Engineer: The target is a putative glyoxalase/bleomycin resistance/dioxygenase family protein from Paenibacillus sp. 598K, possibly one domain of it: MVRIDYKMNHVCYIVQNIDEAIKYYIAHFNYSLEFVTYNRSDDELKIAWRNPNLLVHLAMLKGTNLRIELIEHVDFHKISAELTHAPYPHICYKVDDLSSAYQELVLKGIEFLSPPQIVRNKVKIVFFTDANNVVHELLEVL
The starting binder is a nanobody, with residues numbered straight along the chain: QVQLVESGGGLVQVGGSLRLSCVVSGSDFSSRTVGWYRQAPGKRREMVADINPLDITNYAGSVKGRFTISRDNAKKTSYLQMNNVKPEDTGVYYCRLPEYESYWGQGTQVTVSS

Predicted starting complex, target first:
Amino acid sequence: MVRIDYKMNHVCYIVQNIDEAIKYYIAHFNYSLEFVTYNRSDDELKIAWRNPNLLVHLAMLKGTNLRIELIEHVDFHKISAELTHAPYPHICYKVDDLSSAYQELVLKGIEFLSPPQIVRNKVKIVFFTDANNVVHELLEVL
Amino acid sequence: QVQLVESGGGLVQVGGSLRLSCVVSGSDFSSRTVGWYRQAPGKRREMVADINPLDITNYAGSVKGRFTISRDNAKKTSYLQMNNVKPEDTGVYYCRLPEYESYWGQGTQVTVSS
Repeated sequence: MVRIDYKMNHVCYIVQNIDEAIKYYIAHFNYSLEFVTYNRSDDELKIAWRNPNLLVHLAMLKGTNLRIELIEHVDFHKISAELTHAPYPHICYKVDDLSSAYQELVLKGIEFLSPPQIVRNKVKIVFFTDANNVVHELLEVL
Repeated sequence: QVQLVESGGGLVQVGGSLRLSCVVSGSDFSSRTVGWYRQAPGKRREMVADINPLDITNYAGSVKGRFTISRDNAKKTSYLQMNNVKPEDTGVYYCRLPEYESYWGQGTQVTVSS
């Protein structure tokens, strides 16, 4: 039986304004912007996060040896500082075989928010909240 | 499939100018940072310049003030304007599109002669 290797992929922050946050992290911490997409409401993301109303801006920044994901809830400004709607801040691990990792963790009692979802034919993802209420993502690059 | 195709390389005299182009297909170009890297024989590939979706540019110190990166989202193309070229600018120039894994072009040769 091959042991699943959970490799750090990114840490996600929720931000109030994605363009300002991108500029801030570039200027103060020497991150590089890899991509930013606006008004994301992919059905697969809604399922993966168990939020049918999901609408976000999403950016990925690369530092020296880590990535950070920045997410802005497009209509979150009316909900204020409470993070009552998914997506949430999270840690993402890259795995070589998401289906195997998913099954192993289900057997250990992990409850995922959804079955694995393929997003834009680029990645296979799934989210769960652990016993300590920490949100995790598993990601396989396709 | 994401593909990047560089062009515009060639022979240029010291002090001269050259414009490189990188055409991108199979990606949402406007949402991505695009960058130029170069590799001289026997050396590691090094960053030259990049431009992100917010039009923020970054330059290697060795080219700042001489090279200008730009992008045209309608044509899915990045340009590298090389002015006042020096012998140390000789190398293969690659464009790069970061995503979960980086995509690279095949490169275009620039040779600076005296």
Nothing here has been tested at the bench; the structures, and every effect on binding, are a model's predictions. The first mutation is methionine in place of Tyr100, in CDR3. What does the tyrosine do, and how does the change fare?

Analyst: Tyr100 lies against Val123, Leu139 and Val141, a greasy patch on the target's strands. Methionine brings a predicted loss, so the starting design remains the baseline. The model does not settle on a placement for the new side chain. Methionine is greasy too, so the missing aromatic ring is a likely reason.

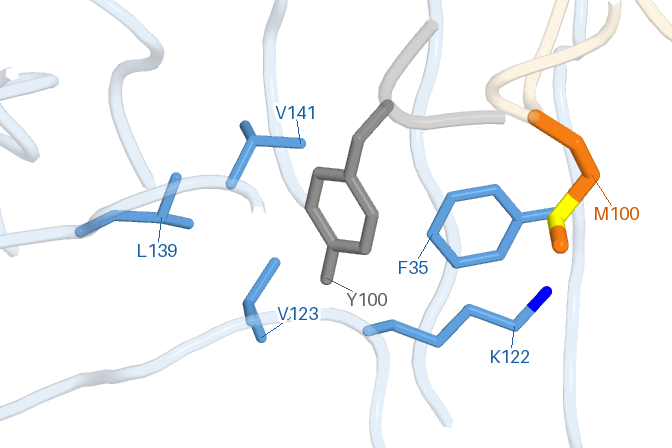
Close-up of methionine in place of the binder's Tyr100, with the old side chain gray, the new one orange and the target's Phe35, Lys122, Val123, Leu139 and Val141 blue. These views use one predicted model apiece and draw its polar contacts as dashes; the description keeps to bonds found in a majority of the models.

Engineer: Next is histidine in place of Ser31, in CDR1. What is the serine's role?

Analyst: Its backbone hydrogen-bonds to the backbone of the target's Val36, strand to loop. The histidine variant is expected to be a weaker binder, and the baseline stands. No reliable position emerges for the new side chain. Perhaps its bulk disturbs a spot where the two backbones run close.

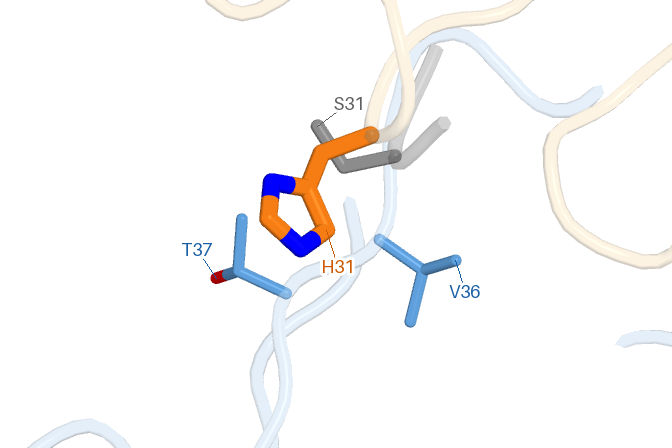
Close-up of histidine in place of the binder's Ser31, with the target's Val36 and Thr37.

Engineer: This round pairs two mutations: isoleucine in place of Ser31 and glutamine in place of Tyr100. The contacts at stake are the backbone bond to Val36 and the packing on Val123, Leu139 and Val141.

Analyst: Together they are computed to be unfavorable, and the baseline is unchanged. Neither new side chain is placed with confidence. Glutamine is polar and has no ring, which seems a poor match for that greasy patch, but the pair cannot tell us how much each mutation costs.

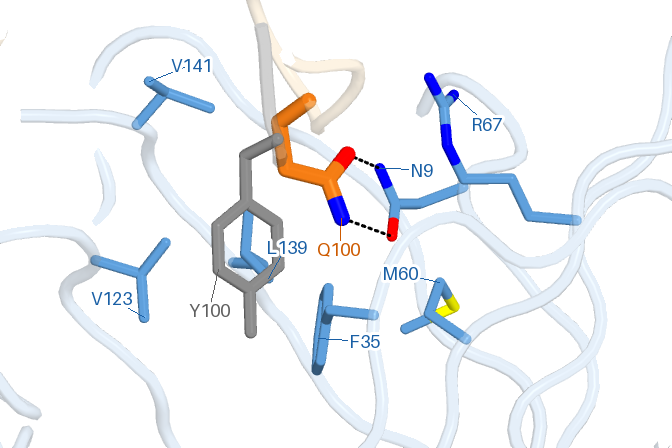
Close-up of glutamine in place of the binder's Tyr100, with the target's Asn9, Phe35, Met60, Arg67, Val123, Leu139 and Val141.

Engineer: Another pair: phenylalanine in place of Leu54, in CDR2, and glutamine in place of Glu99, in CDR3. What do the originals touch?

Analyst: Leu54 rests on Ile22, on a target helix, while Glu99 forms a salt bridge with Lys122. The double variant shows a predicted loss and is not carried forward. The model is unsure where either replacement goes. Glutamine carries no charge, so it cannot keep the salt bridge; that may contribute, though the phenylalanine could be to blame as well.

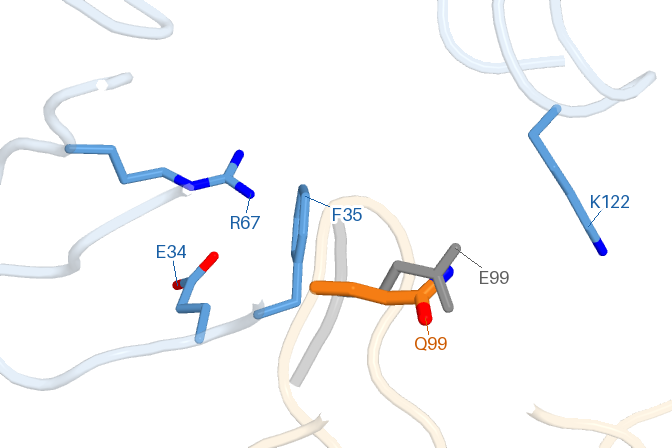
Close-up of glutamine in place of the binder's Glu99, with the target's Glu34, Phe35, Arg67 and Lys122.

Engineer: Now threonine in place of Ser31, together with phenylalanine in place of Pro53. Ser31 we have met; what about the proline?

Analyst: Pro53, in CDR2, sits against Leu33 and Val36 on a target strand. With both mutations in, the nanobody is expected to be a weaker binder, and the baseline holds. Neither side chain finds a dependable position. Phenylalanine is much larger than proline and may not fit the same space, but the two effects remain tangled.

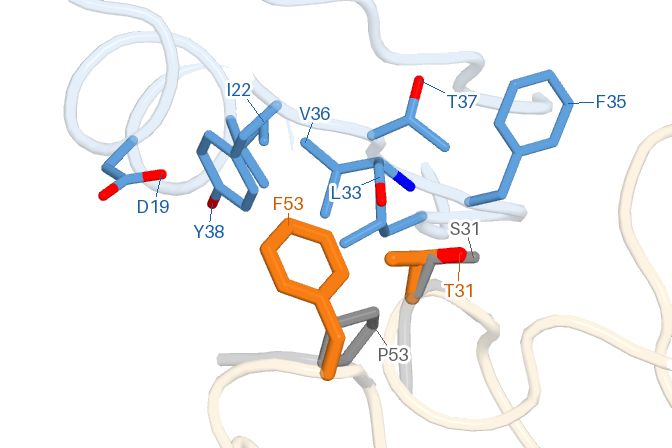
Close-up of phenylalanine in place of the binder's Pro53 and threonine in place of Ser31, with the target's Asp19, Ile22, Leu33, Phe35, Val36, Thr37 and Tyr38.

Engineer: Next, arginine in place of Pro98, in CDR3. What does this proline contact?

Analyst: Only Glu34, by simple packing. Arginine gives a large predicted gain and becomes part of the baseline. In the model it forms a salt bridge with Glu34 and a hydrogen bond to Ser32, and the binder's Tyr100 now also reaches Phe35 and Lys122. The likely reason is charge: a positive side chain now meets a negative one that proline could not pair with.

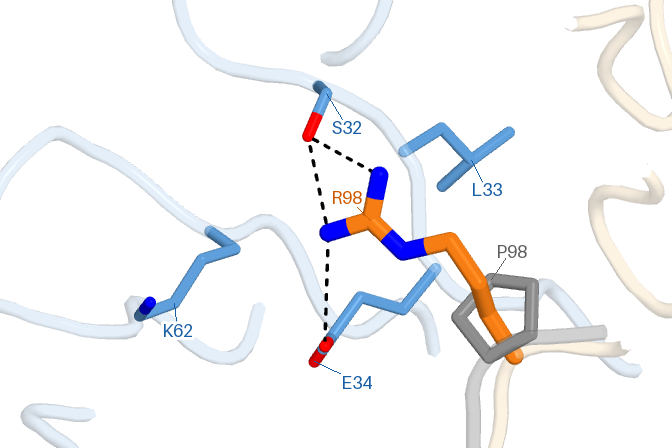
Close-up of arginine in place of the binder's Pro98, with the target's Ser32, Leu33, Glu34 and Lys62.

Engineer: On that new baseline, try leucine in place of Tyr103, near the end of CDR3.

Analyst: Tyr103 has only a marginal contact, with Lys122. Even so, leucine is computed to be strongly unfavorable, and it is dropped. The new side chain has no trustworthy placement, and so slight a contact does not explain so large an effect.

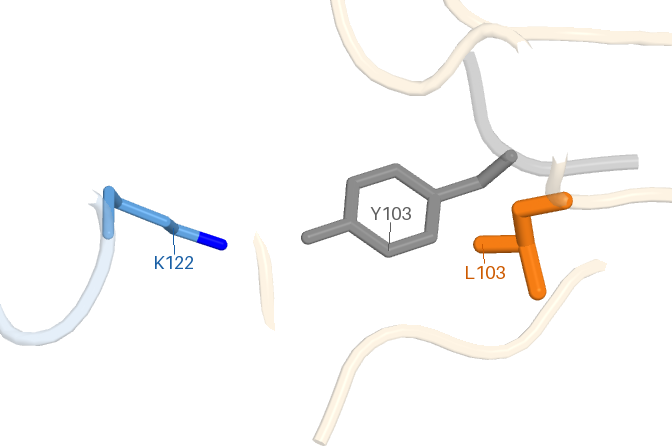
Close-up of leucine in place of the binder's Tyr103, with the target's Lys122.

Engineer: Then phenylalanine in place of Thr33, in CDR1. What would it displace?

Analyst: Quite a lot. The threonine's side chain hydrogen-bonds to the backbone of Leu33, its backbone pairs with that of Glu34, and it packs on Glu34 too. Phenylalanine brings a large predicted loss, leaving the baseline as it was. The model offers no clear position for the ring, which is bulky and has no hydroxyl to replace the side-chain hydrogen bond.

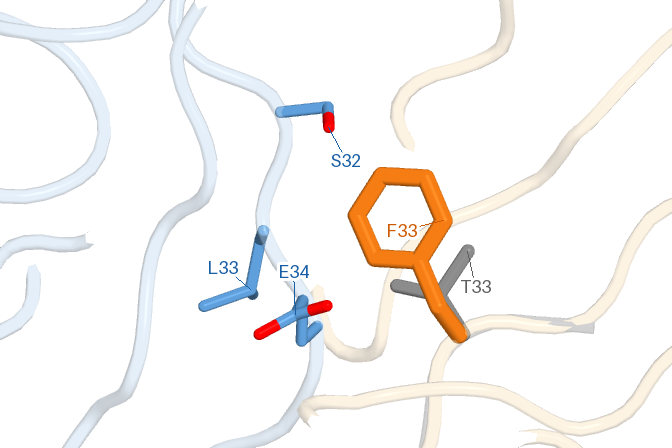
Close-up of phenylalanine in place of the binder's Thr33, with the target's Ser32, Leu33 and Glu34.

Engineer: Next door is Arg32, which lies on Phe35. The mutation is histidine in its place.

Analyst: This one is expected to be a stronger binder, and histidine joins Arg98 in the baseline. His32 still lies on Phe35. Around it, Glu99 now touches Phe35 and is modelled in a salt bridge with Lys122, while Tyr100 gains Met60 and gives up Lys122. A plausible reason is that histidine keeps a flat, ring-shaped surface for Phe35 while putting less positive charge near Lys122.

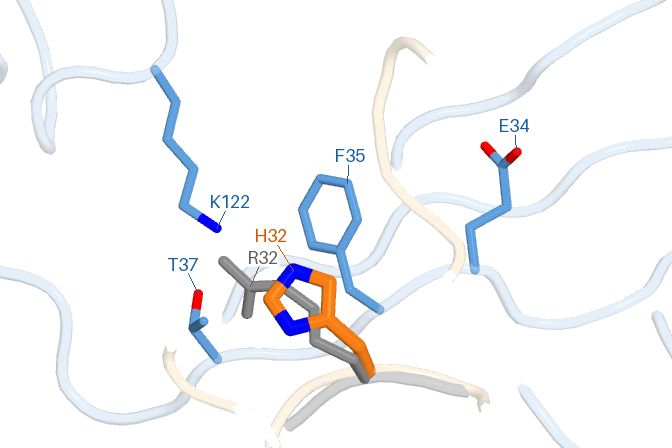
Close-up of histidine in place of the binder's Arg32, with the target's Glu34, Phe35, Thr37 and Lys122.

Engineer: Back to Pro53, on Leu33 and Val36, this time with isoleucine and nothing else changed.

Analyst: A large predicted loss, so the proline stays. Isoleucine's position is left uncertain. Since it is greasy as well, greasiness alone does not seem to be enough; proline's rigid shape may be what suits this spot.

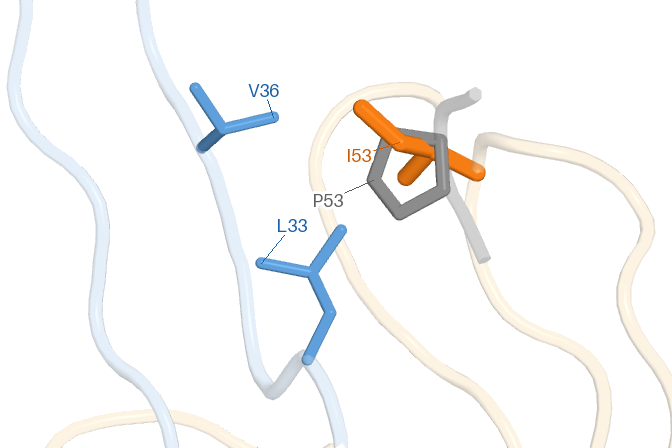
Close-up of isoleucine in place of the binder's Pro53, with the target's Leu33 and Val36.

Engineer: Glycine in place of Asp55, also in CDR2?

Analyst: Asp55 has no steady contact with the target. The swap is computed to be neutral, and it is not carried forward. Glycine makes no steady contact either, which fits the flat result.

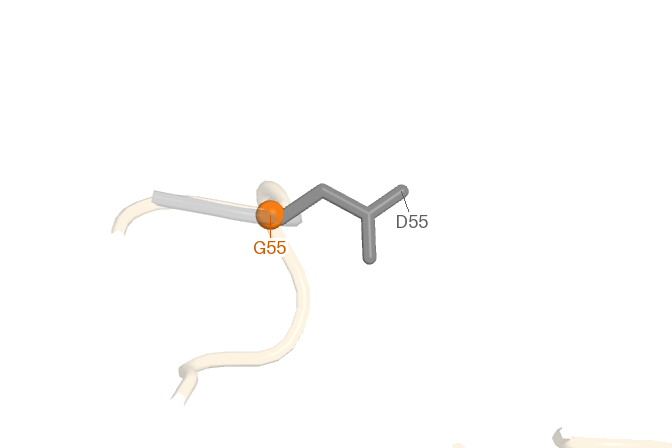
Close-up of glycine in place of the binder's Asp55, with no target residue close enough to be drawn.

Engineer: Now a pair in CDR3: glutamate in place of Arg98, and methionine in place of Tyr100. Arg98 holds Glu34 and Ser32. What does Tyr100 hold in the current baseline?

Analyst: It packs on Phe35, Met60, Val123, Leu139 and Val141, and its backbone hydrogen-bonds to Arg67. The double variant is expected to be a much weaker binder, and the baseline stays put. Glu98 now sits near Glu34, negative beside negative, and Met100 keeps the backbone bond but packs only on Leu139. The binder's Arg96 also comes close to Lys62, another like-charged pair. Repulsion at Glu34 probably hurts, though the round does not separate it from the loss of the tyrosine.

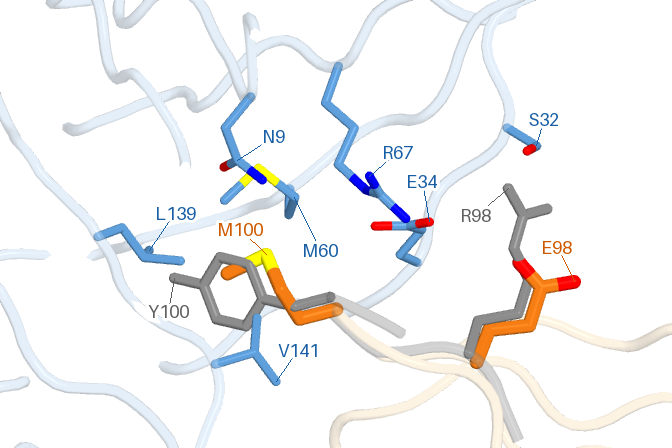
Close-up of methionine in place of the binder's Tyr100 and glutamate in place of Arg98, with the target's Asn9, Ser32, Glu34, Met60, Arg67, Leu139 and Val141.

Engineer: Thr33 again, with its hydrogen bonds to Leu33 and Glu34. The mutation is isoleucine.

Analyst: Another large predicted loss, and threonine remains. The model cannot place isoleucine with confidence. Isoleucine is close to threonine in shape but has no hydroxyl, so the side-chain hydrogen bond to Leu33's backbone looks important.

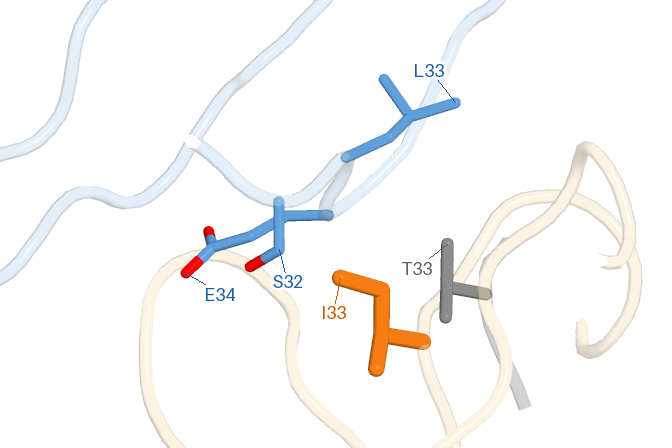
Close-up of isoleucine in place of the binder's Thr33, with the target's Ser32, Leu33 and Glu34.

Engineer: Next, glycine in place of Asp55 once more, now joined by aspartate in place of Glu99. The glutamate packs on Phe35 and pairs with Lys122.

Analyst: The pair shows a predicted gain, and both mutations enter the baseline beside His32 and Arg98. Asp99 keeps the salt bridge with Lys122 but not the packing on Phe35, and Tyr100 lets go of Met60. Glycine alone made no difference on this same background, so the shorter acid is the likelier source of the gain, though it was never tried by itself. The contact changes do not show why shorter would be better.

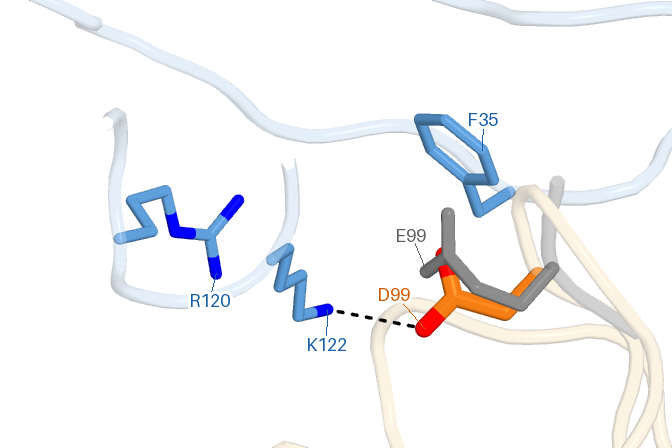
Close-up of aspartate in place of the binder's Glu99, with the target's Phe35, Arg120 and Lys122.

Engineer: And methionine in place of Thr33 with leucine in place of Asn52? The asparagine, in CDR2, packs on Leu33.

Analyst: Together they are computed to be strongly unfavorable, and the baseline is kept. Neither new side chain has a clear position. Methionine cannot supply threonine's side-chain hydrogen bond, which may account for part of the loss; leucine's share is unknown.

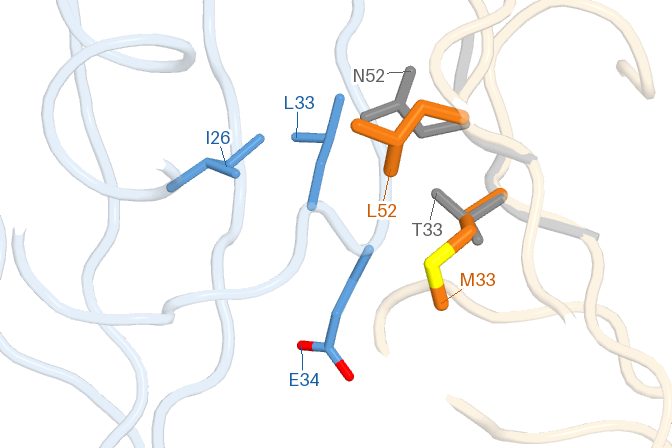
Close-up of methionine in place of the binder's Thr33 and leucine in place of Asn52, with the target's Ile26, Leu33 and Glu34.

Engineer: Which design is best overall, then?

Analyst: The one carrying histidine at 32, glycine at 55, arginine at 98 and aspartate at 99. It is predicted to bind far better than the starting design, and its modelled interface is a confident one: QVQLVESGGGLVQVGGSLRLSCVVSGSDFSSHTVGWYRQAPGKRREMVADINPLGITNYAGSVKGRFTISRDNAKKTSYLQMNNVKPEDTGVYYCRLRDYESYWGQGTQVTVSS

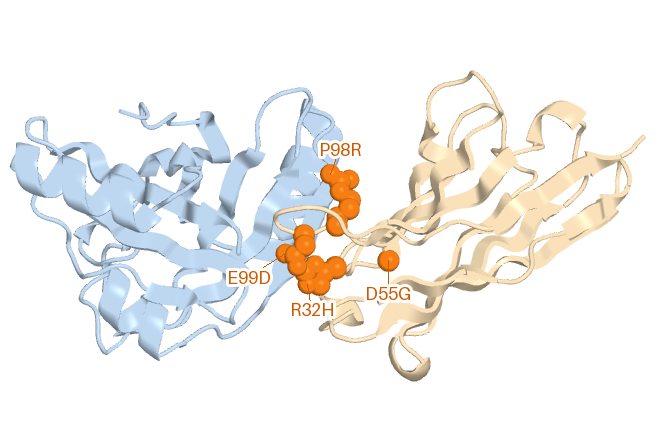
The whole final complex, with the target pale blue, the binder pale orange and the side chains that differ from the start shown as orange spheres.

Engineer: What does this target want from a binder?

Analyst: The predictions favor a nanobody that lines up with the strand from Ser32 to Thr37 and matches the charges around it. In CDR1, position 33 calls for threonine: phenylalanine and isoleucine each cost a great deal, and methionine fared no better in a pair. Position 31 seems to want a small residue such as serine; histidine alone was worse, while isoleucine and threonine were tried only in pairs. Position 32 suits a histidine lying on Phe35.

In CDR2, keep Pro53 against Leu33 and Val36, since isoleucine was much worse. Leu54 and Asn52 make useful-looking contacts, but their replacements came only in pairs, so their worth is less certain. Position 55 touches nothing and tolerates glycine.

In CDR3, position 98 wants a positive side chain for Glu34, and a negative one there is best avoided. Position 99 wants an acid facing Lys122, with aspartate probably ahead of glutamate; uncharged glutamine lost, though in a pair. Position 100 wants tyrosine's ring over Phe35, Val123 and Leu139, and Tyr103 should stay, even though its contacts don't say why. The final model also pairs Asp28 with Arg120 and Lys122, and Glu101 with Lys94. Neither was varied, but both fit the same pattern: acids toward the target's lysines and arginine, a base toward Glu34.